# Designing a nanobody against a HEAT repeat protein

The surface this nanobody covers is a largely hydrophobic patch of helices and loops, bordered by an extended stretch near the start of the target's chain. The target is a HEAT repeat protein from Streptomycetaceae. All structures and binding outcomes here are computed predictions, not measurements.

Target sequence: MGRLVTMADDPDPRVRARAAELVGKFAHTHPGAATALRTCHAQDPSPAVRKKAGWYAPGGSIHERTRPRPPR

Starting nanobody: QVQLQESGGGLVQPGGSLRLSCAASGFTSGISLLSWVRQAPGEGREWVSSIIPGEGIIWYADSVKGRFTIARDNVKNTLYLLMDSLKSDDTAVYYCAKYDYPDDGNITAYWGQGTQVTVSS

In silico complex, binder last:
Amino acid sequence: MGRLVTMADDPDPRVRARAAELVGKFAHTHPGAATALRTCHAQDPSPAVRKKAGWYAPGGSIHERTRPRPPR
Amino acid sequence: QVQLQESGGGLVQPGGSLRLSCAASGFTSGISLLSWVRQAPGEGREWVSSIIPGEGIIWYADSVKGRFTIARDNVKNTLYLLMDSLKSDDTAVYYCAKYDYPDDGNITAYWGQGTQVTVSS
Repeated sequence: MGRLVTMADDPDPRVRARAAELVGKFAHTHPGAATALRTCHAQDPSPAVRKKAGWYAPGGSIHERTRPRPPR
Repeated sequence: QVQLQESGGGLVQPGGSLRLSCAASGFTSGISLLSWVRQAPGEGREWVSSIIPGEGIIWYADSVKGRFTIARDNVKNTLYLLMDSLKSDDTAVYYCAKYDYPDDGNITAYWGQGTQVTVSS
């Protein structure tokens, strides 16, 4: 069993930023992923993590650029 | 083909504990997101908790944080939800869901049949 990382709770901001990026892959489809990214964008203590989460959250630059073309 | 089967639901008193299991069959390459989602009578589905297994990333809805624990056994290909300090508001059918992120970019979601959890005073 590998080490578990709770998004937004790990002490290392690089770990939290990686988590935001991976969770972001699901943000178009999974409401829990979208919610987690919005929270991280608003509340993470690291400005770098807030910025990255903002890119992947709904309304963010990466989120809009990667929006699936066909509806699900 | 991915198949999911939940088990471990039941009747429990407030403050009690249960462990839900979701047995998965089938394998996918790439990144997957596993989730517990619940639905109370007359309400919409509510996301509870998720894990991205390869990276070990977990997160929880605020309503269950600190009380529920998500875990996965990679050997048994089984997802768990450990529920402690159960409240009447936790009464629902609990579903296991798997979201696959394949190479074509179209996320596919698979759902189990659900297991009933009832917390009655």

Numbering runs sequentially along each chain, without an antibody scheme. Initially, the binder's CDR2 loop pairs with the backbone of target V5 and M7 and covers target L22 and V23, while CDR1 and CDR3 gather around target K25, F26, T29 and H30. Each round makes substitutions in the binder, starting from the running best and comparing against it.

## Round 1: I31→V + Y99→F

What happens when CDR1's isoleucine loses a carbon and CDR3's tyrosine loses its hydroxyl?

Result: Computed binding goes down, so the starting design stays. Binder V31 still meets target F26 but no longer reaches K25. Binder F99 keeps the tyrosine's packing on target F26, T29 and H30, yet binder S50 loses its hydrogen bond to that histidine. Either substitution could be responsible.

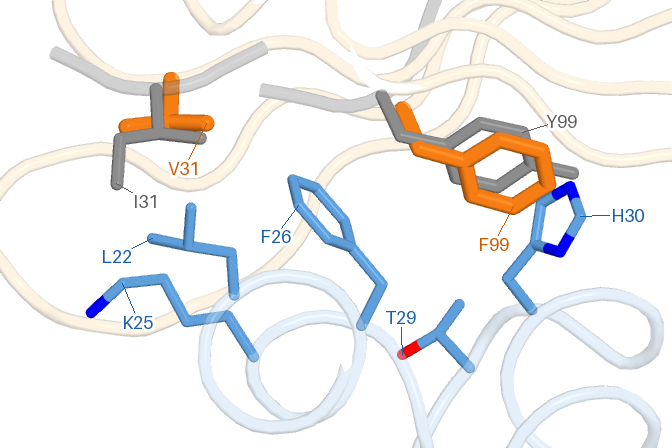
Y99→F and I31→V, with old side chains gray, new ones orange, and target residues including K25, F26 and H30 blue. Each close-up shows one of several predicted models, with close polar atoms joined by dashes; the text counts only contacts that most of the models share.

## Round 2: S35→D + S50→D + I52→Q + Y99→G

How do two aspartates, a glutamine and a glycine fare across the CDRs?

Result: The variant is predicted to bind far worse and is dropped. It cannot be placed reliably on the target. Both serines had hydrogen-bonded to target H30, while binder I52 and Y99 covered the surface around target F26. Burying charge while removing packing is plausibly costly.

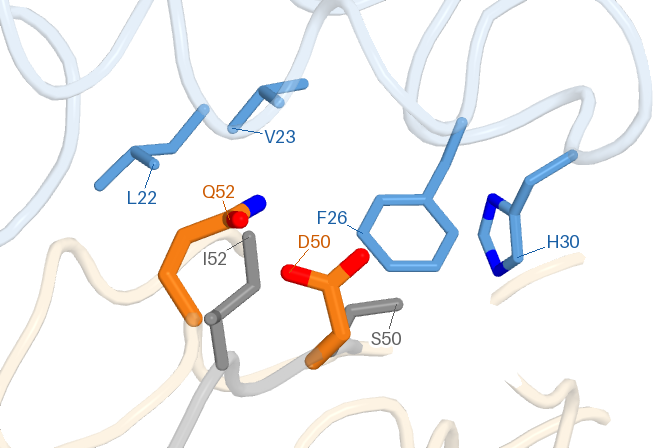
I52→Q and S50→D laid onto the earlier design's pose, with target L22, V23, F26 and H30.

## Round 3: L33→F + G56→E + Y101→M

What comes of a ring in CDR1, an acid in CDR2 and methionine in CDR3?

Result: Computed binding falls sharply, and the set is discarded. No dependable pose emerges. Binder L33 had rested against target F26 and H30, binder G56 had bonded to target V5's backbone, and binder Y101 had covered target K25 and F26. Crowding at position 33 is one possible cause.

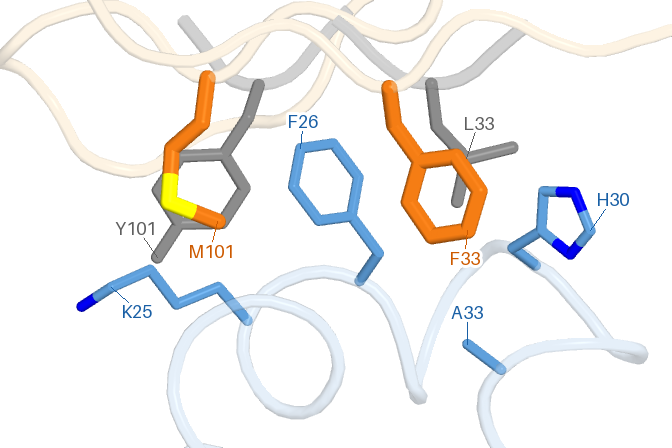
L33→F and Y101→M beside target K25, F26, H30 and A33.

## Round 4: L33→E + I57→M

What if CDR1's leucine becomes acidic and a CDR2 isoleucine becomes methionine?

Result: The pair is expected to reduce affinity greatly and is not kept. The binder's placement becomes uncertain. Methionine preserves the hydrophobic character that binder I57 offered target A19 and L22, so a charge beside target F26 seems the likelier problem, though neither substitution is tested alone.

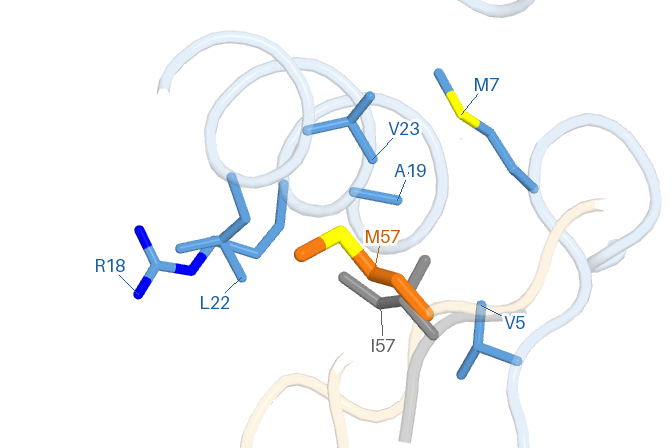
I57→M superimposed on the earlier design's pose, near target A19, L22 and V23.

## Round 5: Y101→K

How does lysine compare with tyrosine at this CDR3 position?

Result: The design is predicted to bind better and becomes the running best. The tyrosine lay against target K25 and F26, whereas the lysine meets only F26. These contacts do not explain the gain.

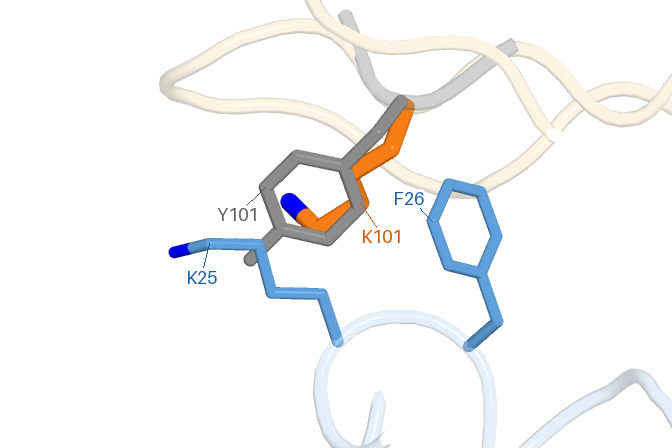
Y101→K next to target K25 and F26.

## Round 6: I58→R + Y99→R

What do arginines in CDR2 and CDR3 do?

Result: They are predicted to be harmful and are left behind. Binder I58 had packed against target L4 and T6 and paired with the backbone of V5 and M7, but arginine only grazes this stretch. Binder R99 retains target F26 and H30 and bonds to T29's backbone, while binder I107 loses target T29. The weakened backbone pairing may contribute.

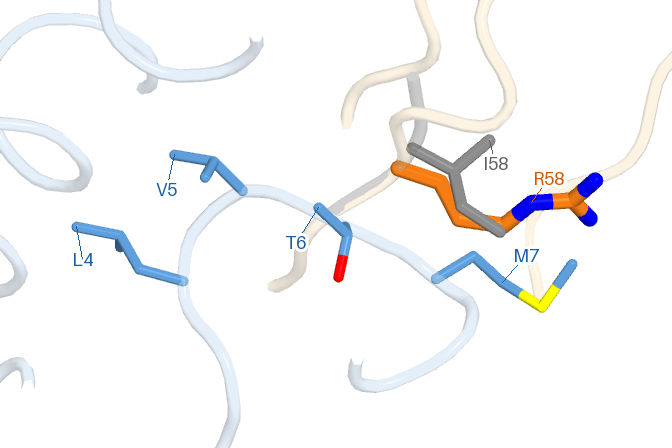
I58→R along target L4, V5, T6 and M7.

## Round 7: S35→A + I57→V + P102→Y + A109→V

What follows from smaller residues in CDR1 and CDR2 and larger ones in CDR3?

Result: Computed binding goes up, and all four carry forward. Binder A35 gives up serine's hydrogen bond to target H30, and binder V57 keeps target A19 but loses L22. Binder position 102 still has no stable partner, and binder V109 just brushes target T29. The gain may be indirect, since hydrogen bonds appear from binder Y99 to target H30 and from binder K101 to target K25's backbone.

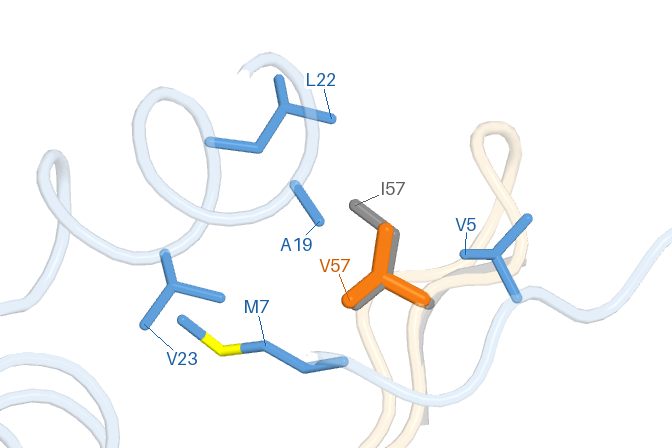
I57→V with target V5, M7, A19, L22 and V23.

## Round 8: S29→F + I31→S + I107→T

What happens when CDR1 gains a ring and isoleucines in CDR1 and CDR3 turn polar?

Result: The combination is expected to enhance affinity, making it the running best. Binder position 29 still makes no lasting contact, and binder S31 nearly lets go of target F26. Binder T107 keeps target T29 and exchanges F26 for P68. Binder Y102 now packs against target K25 and bonds to its backbone in place of binder K101, while binder R72 reaches target L4. CDR3 may be settling into a better fit, but no single substitution can be credited.

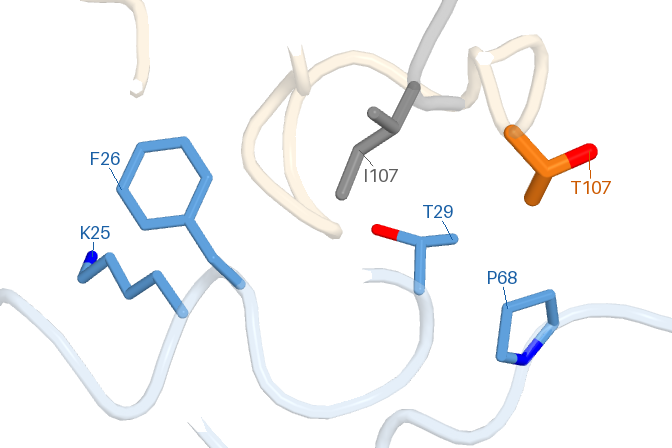
I107→T among target K25, F26, T29 and P68.

## Round 9: I52→Y

How does a large aromatic side chain fare at this CDR2 position?

Result: Predicted binding drops steeply, so isoleucine stays. It had nestled against target L22, V23 and F26, and with tyrosine no convincing complex forms. This hydrophobic site probably lacks room for a long, hydroxyl-tipped ring.

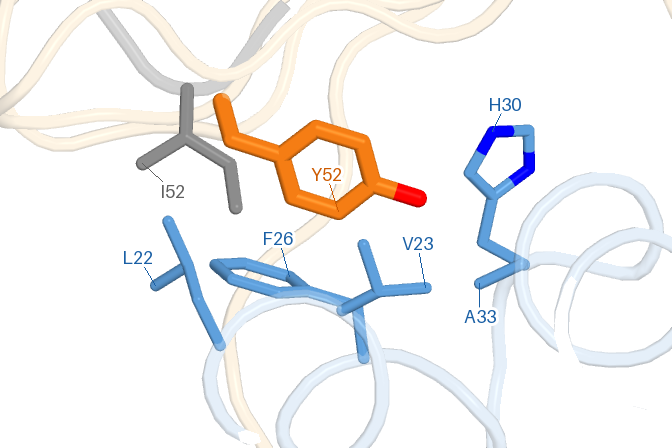
I52→Y facing target L22, V23, F26 and H30.

## Round 10: D103→A

What is the effect of removing a negative charge from CDR3?

Result: The substitution is predicted to be harmless, but with no clear gain it is not adopted. Binder D103 formed a salt bridge with target K25, whereas alanine has no persistent contact. The bridge apparently adds little, perhaps because water competes for both charges.

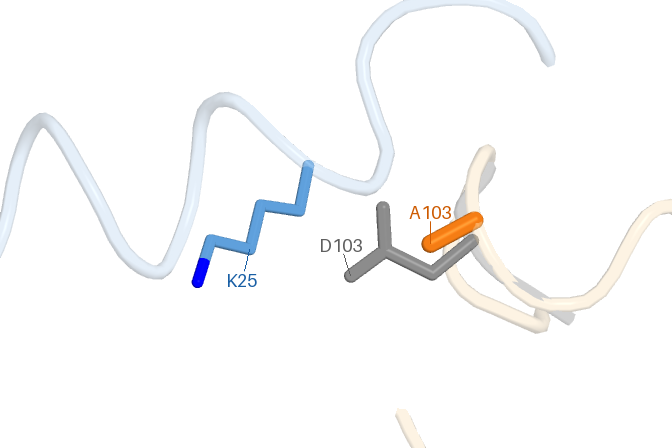
D103→A opposite target K25.

## Round 11: A35→H

What if this CDR1 alanine grows into histidine?

Result: The variant is predicted to bind much worse, and alanine remains. Alanine only skimmed target H30, yet histidine leaves the binder without a trustworthy pose. Since serine also fitted here, the position seems to need a small residue.

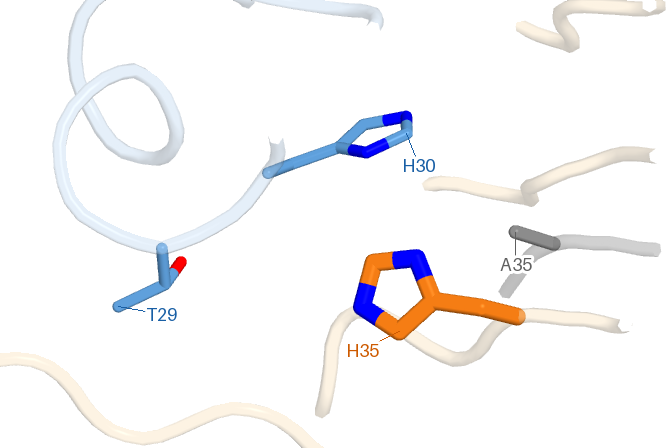
A35→H near target T29 and H30.

## Round 12: E55→M

How does methionine compare with glutamate in CDR2?

Result: Computed binding goes down, so glutamate is retained. Both side chains lie against target L22. The salt bridge from binder D103 to target K25 disappears, but losing it cost little in round 10, so the contacts leave this decline unexplained.

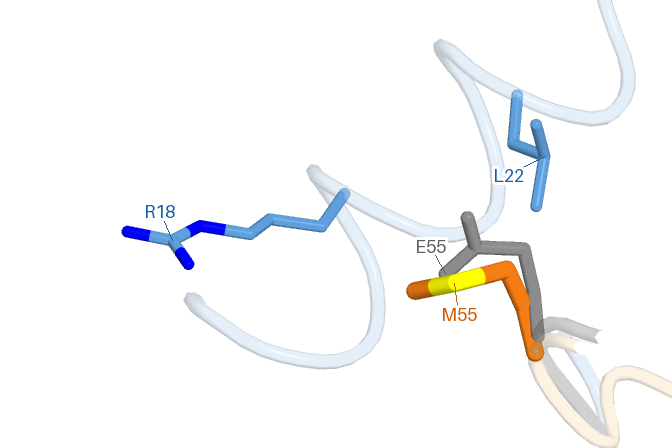
E55→M beside target R18 and L22.

## Round 13: V57→I

What happens when this CDR2 position returns to isoleucine?

Result: Computed binding is about unchanged, and the running best keeps valine. Isoleucine holds target A19 and regains L22, suggesting that the extra contact matters little.

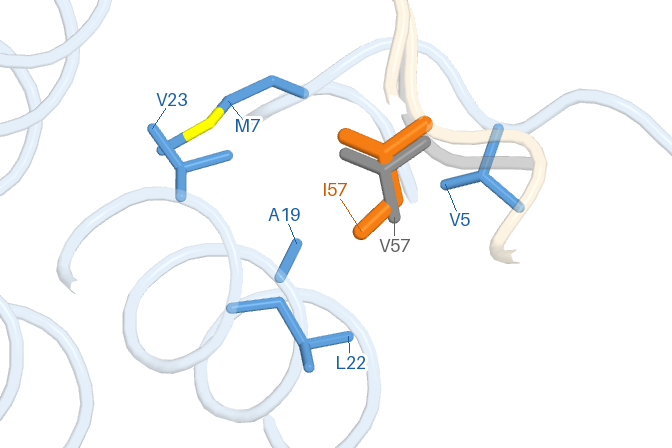
V57→I with target A19, L22 and V23.

## Round 14: L33→V + S50→A + I58→H + D100→M

How does this mixture of size and polarity changes across the CDRs fare?

Result: It is predicted to be very harmful and is set aside. The binding arrangement is unresolved. Binder L33 and S50 had engaged target H30, and binder I58 had lain along target L4 to M7, whereas binder D100 hardly reached the target. Disturbing both regions together may explain the loss.

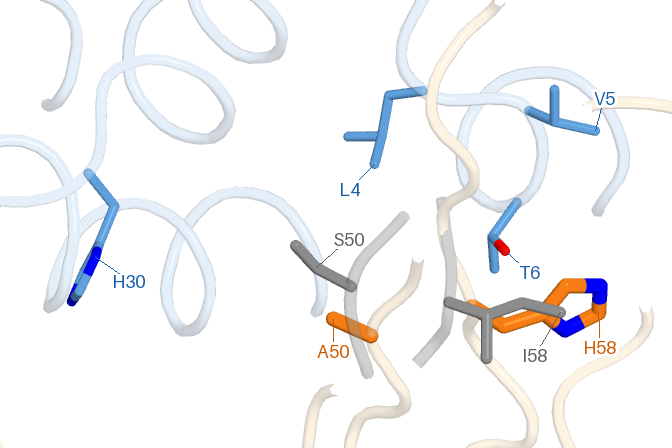
I58→H and S50→A with target L4, V5, T6 and H30.

## Round 15: L33→R + G56→Y + Y99→Q + Y102→Q

What if CDR1 gains a charge, CDR2 gains a ring and CDR3 loses two rings?

Result: Expected affinity is greatly reduced, and the running best stands. No credible pose is found. The substitutions remove binder L33 from target F26 and H30, binder Y99 from target T29 and H30, and binder Y102 from target K25, H28 and T66. They also add bulk where binder G56 paired with target V5. Their separate effects are unknown.

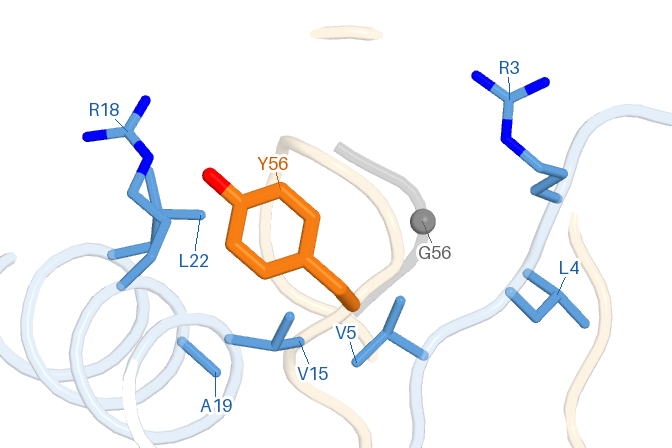
G56→Y overlaid on the earlier design's pose, near target R3, L4, V5 and R18.

## Round 16: G56→K + D103→E

What do a lysine in CDR2 and a longer acid in CDR3 do?

Result: Together they are predicted to be helpful, and both carry forward. Binder K56 preserves glycine's backbone bond with target V5, adds a hydrogen bond to target G2's backbone, and lies along target R3 and L4. Binder E103 keeps the salt bridge to target K25 and also packs against it. Binder V57 picks up target M1, while binder R72 loses target L4. Wider coverage of the target's N-terminus is a plausible reason, though neither substitution is isolated.

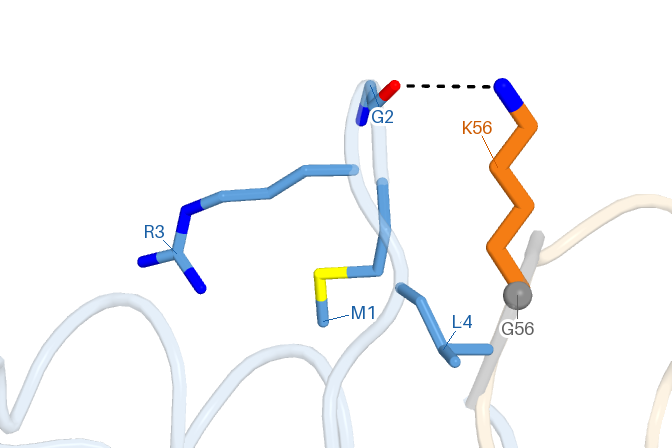
G56→K alongside target M1, G2, R3 and L4.

## Round 17: Y99→T

What happens when this CDR3 residue keeps a hydroxyl but loses its ring?

Result: Computed binding goes far down, so tyrosine stays. Its ring rested on target T29 and H30, whereas threonine scarcely reaches target F26 and T29. Binder W47 and V109 gain contact with target P31 and T29, respectively. However, binder K56 loses its hydrogen bonds to target G2 and V5, and binder V57 loses target M1. The ring may help position the whole binder.

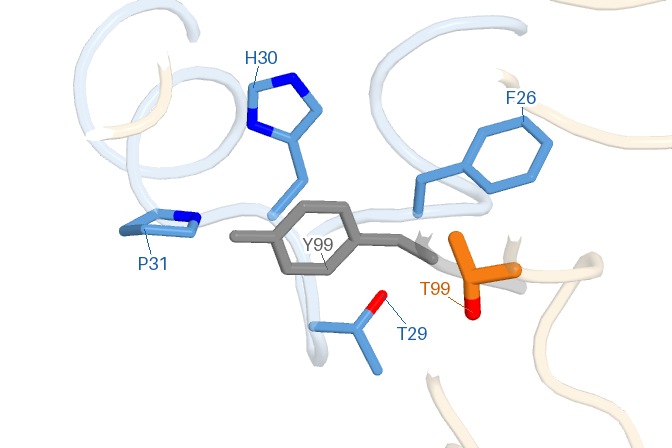
Y99→T with target F26, T29, H30 and P31.

## Round 18: W59→K

How does lysine fare in place of this CDR2 tryptophan?

Result: The design is predicted to bind far worse and is not kept. Tryptophan spanned target M7, V23, G32 and A33 and hydrogen-bonded to G32's backbone. With lysine, no reliable complex is modelled, probably because a slender, charged chain cannot fill that broad hydrophobic site.

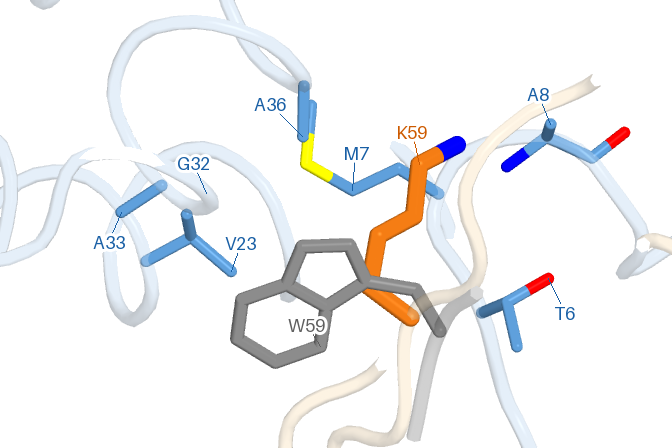
W59→K among target M7, V23, G32 and A33.

## The final design

The overall best is the design from round 16, which is predicted to bind far better than the start. It combines the substitutions of rounds 5, 7, 8 and 16.

Final sequence: QVQLQESGGGLVQPGGSLRLSCAASGFTFGSSLLAWVRQAPGEGREWVSSIIPGEKVIWYADSVKGRFTIARDNVKNTLYLLMDSLKSDDTAVYYCAKYDKYEDGNTTVYWGQGTQVTVSS

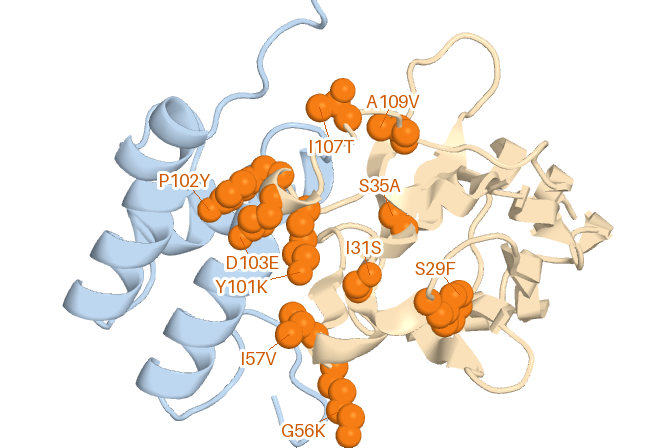
The whole final complex, with the target pale blue, the binder pale orange and side chains that differ from the start as orange spheres.

## What this target wants from a binder

The predictions favor a hydrophobic centre, with binder I52 fitted against target L22, V23 and F26, binder W59 spanning target M7, V23, G32 and A33, and binder Y99's ring over target T29 and H30. Around target H30, the best design also retains binder L33, framework W47 and a hydrogen bond from S50, though none is tested alone.

Along the target's N-terminus, they favor backbone pairing through binder positions 56 and 58, with valine or isoleucine between them. Lysine suits binder position 101, and glutamate is preferred to methionine at 55. Binder K56, Y102, E103 and T107 extend the interface, but each arrived with other substitutions, and the salt bridge from position 103 appears dispensable.

The predictions argue against bulk at binder positions 35 and 52, lysine at 59 and a small side chain at 99. Charge at binder positions 33, 50 and 58 also looks risky, although that evidence comes only from combined substitutions.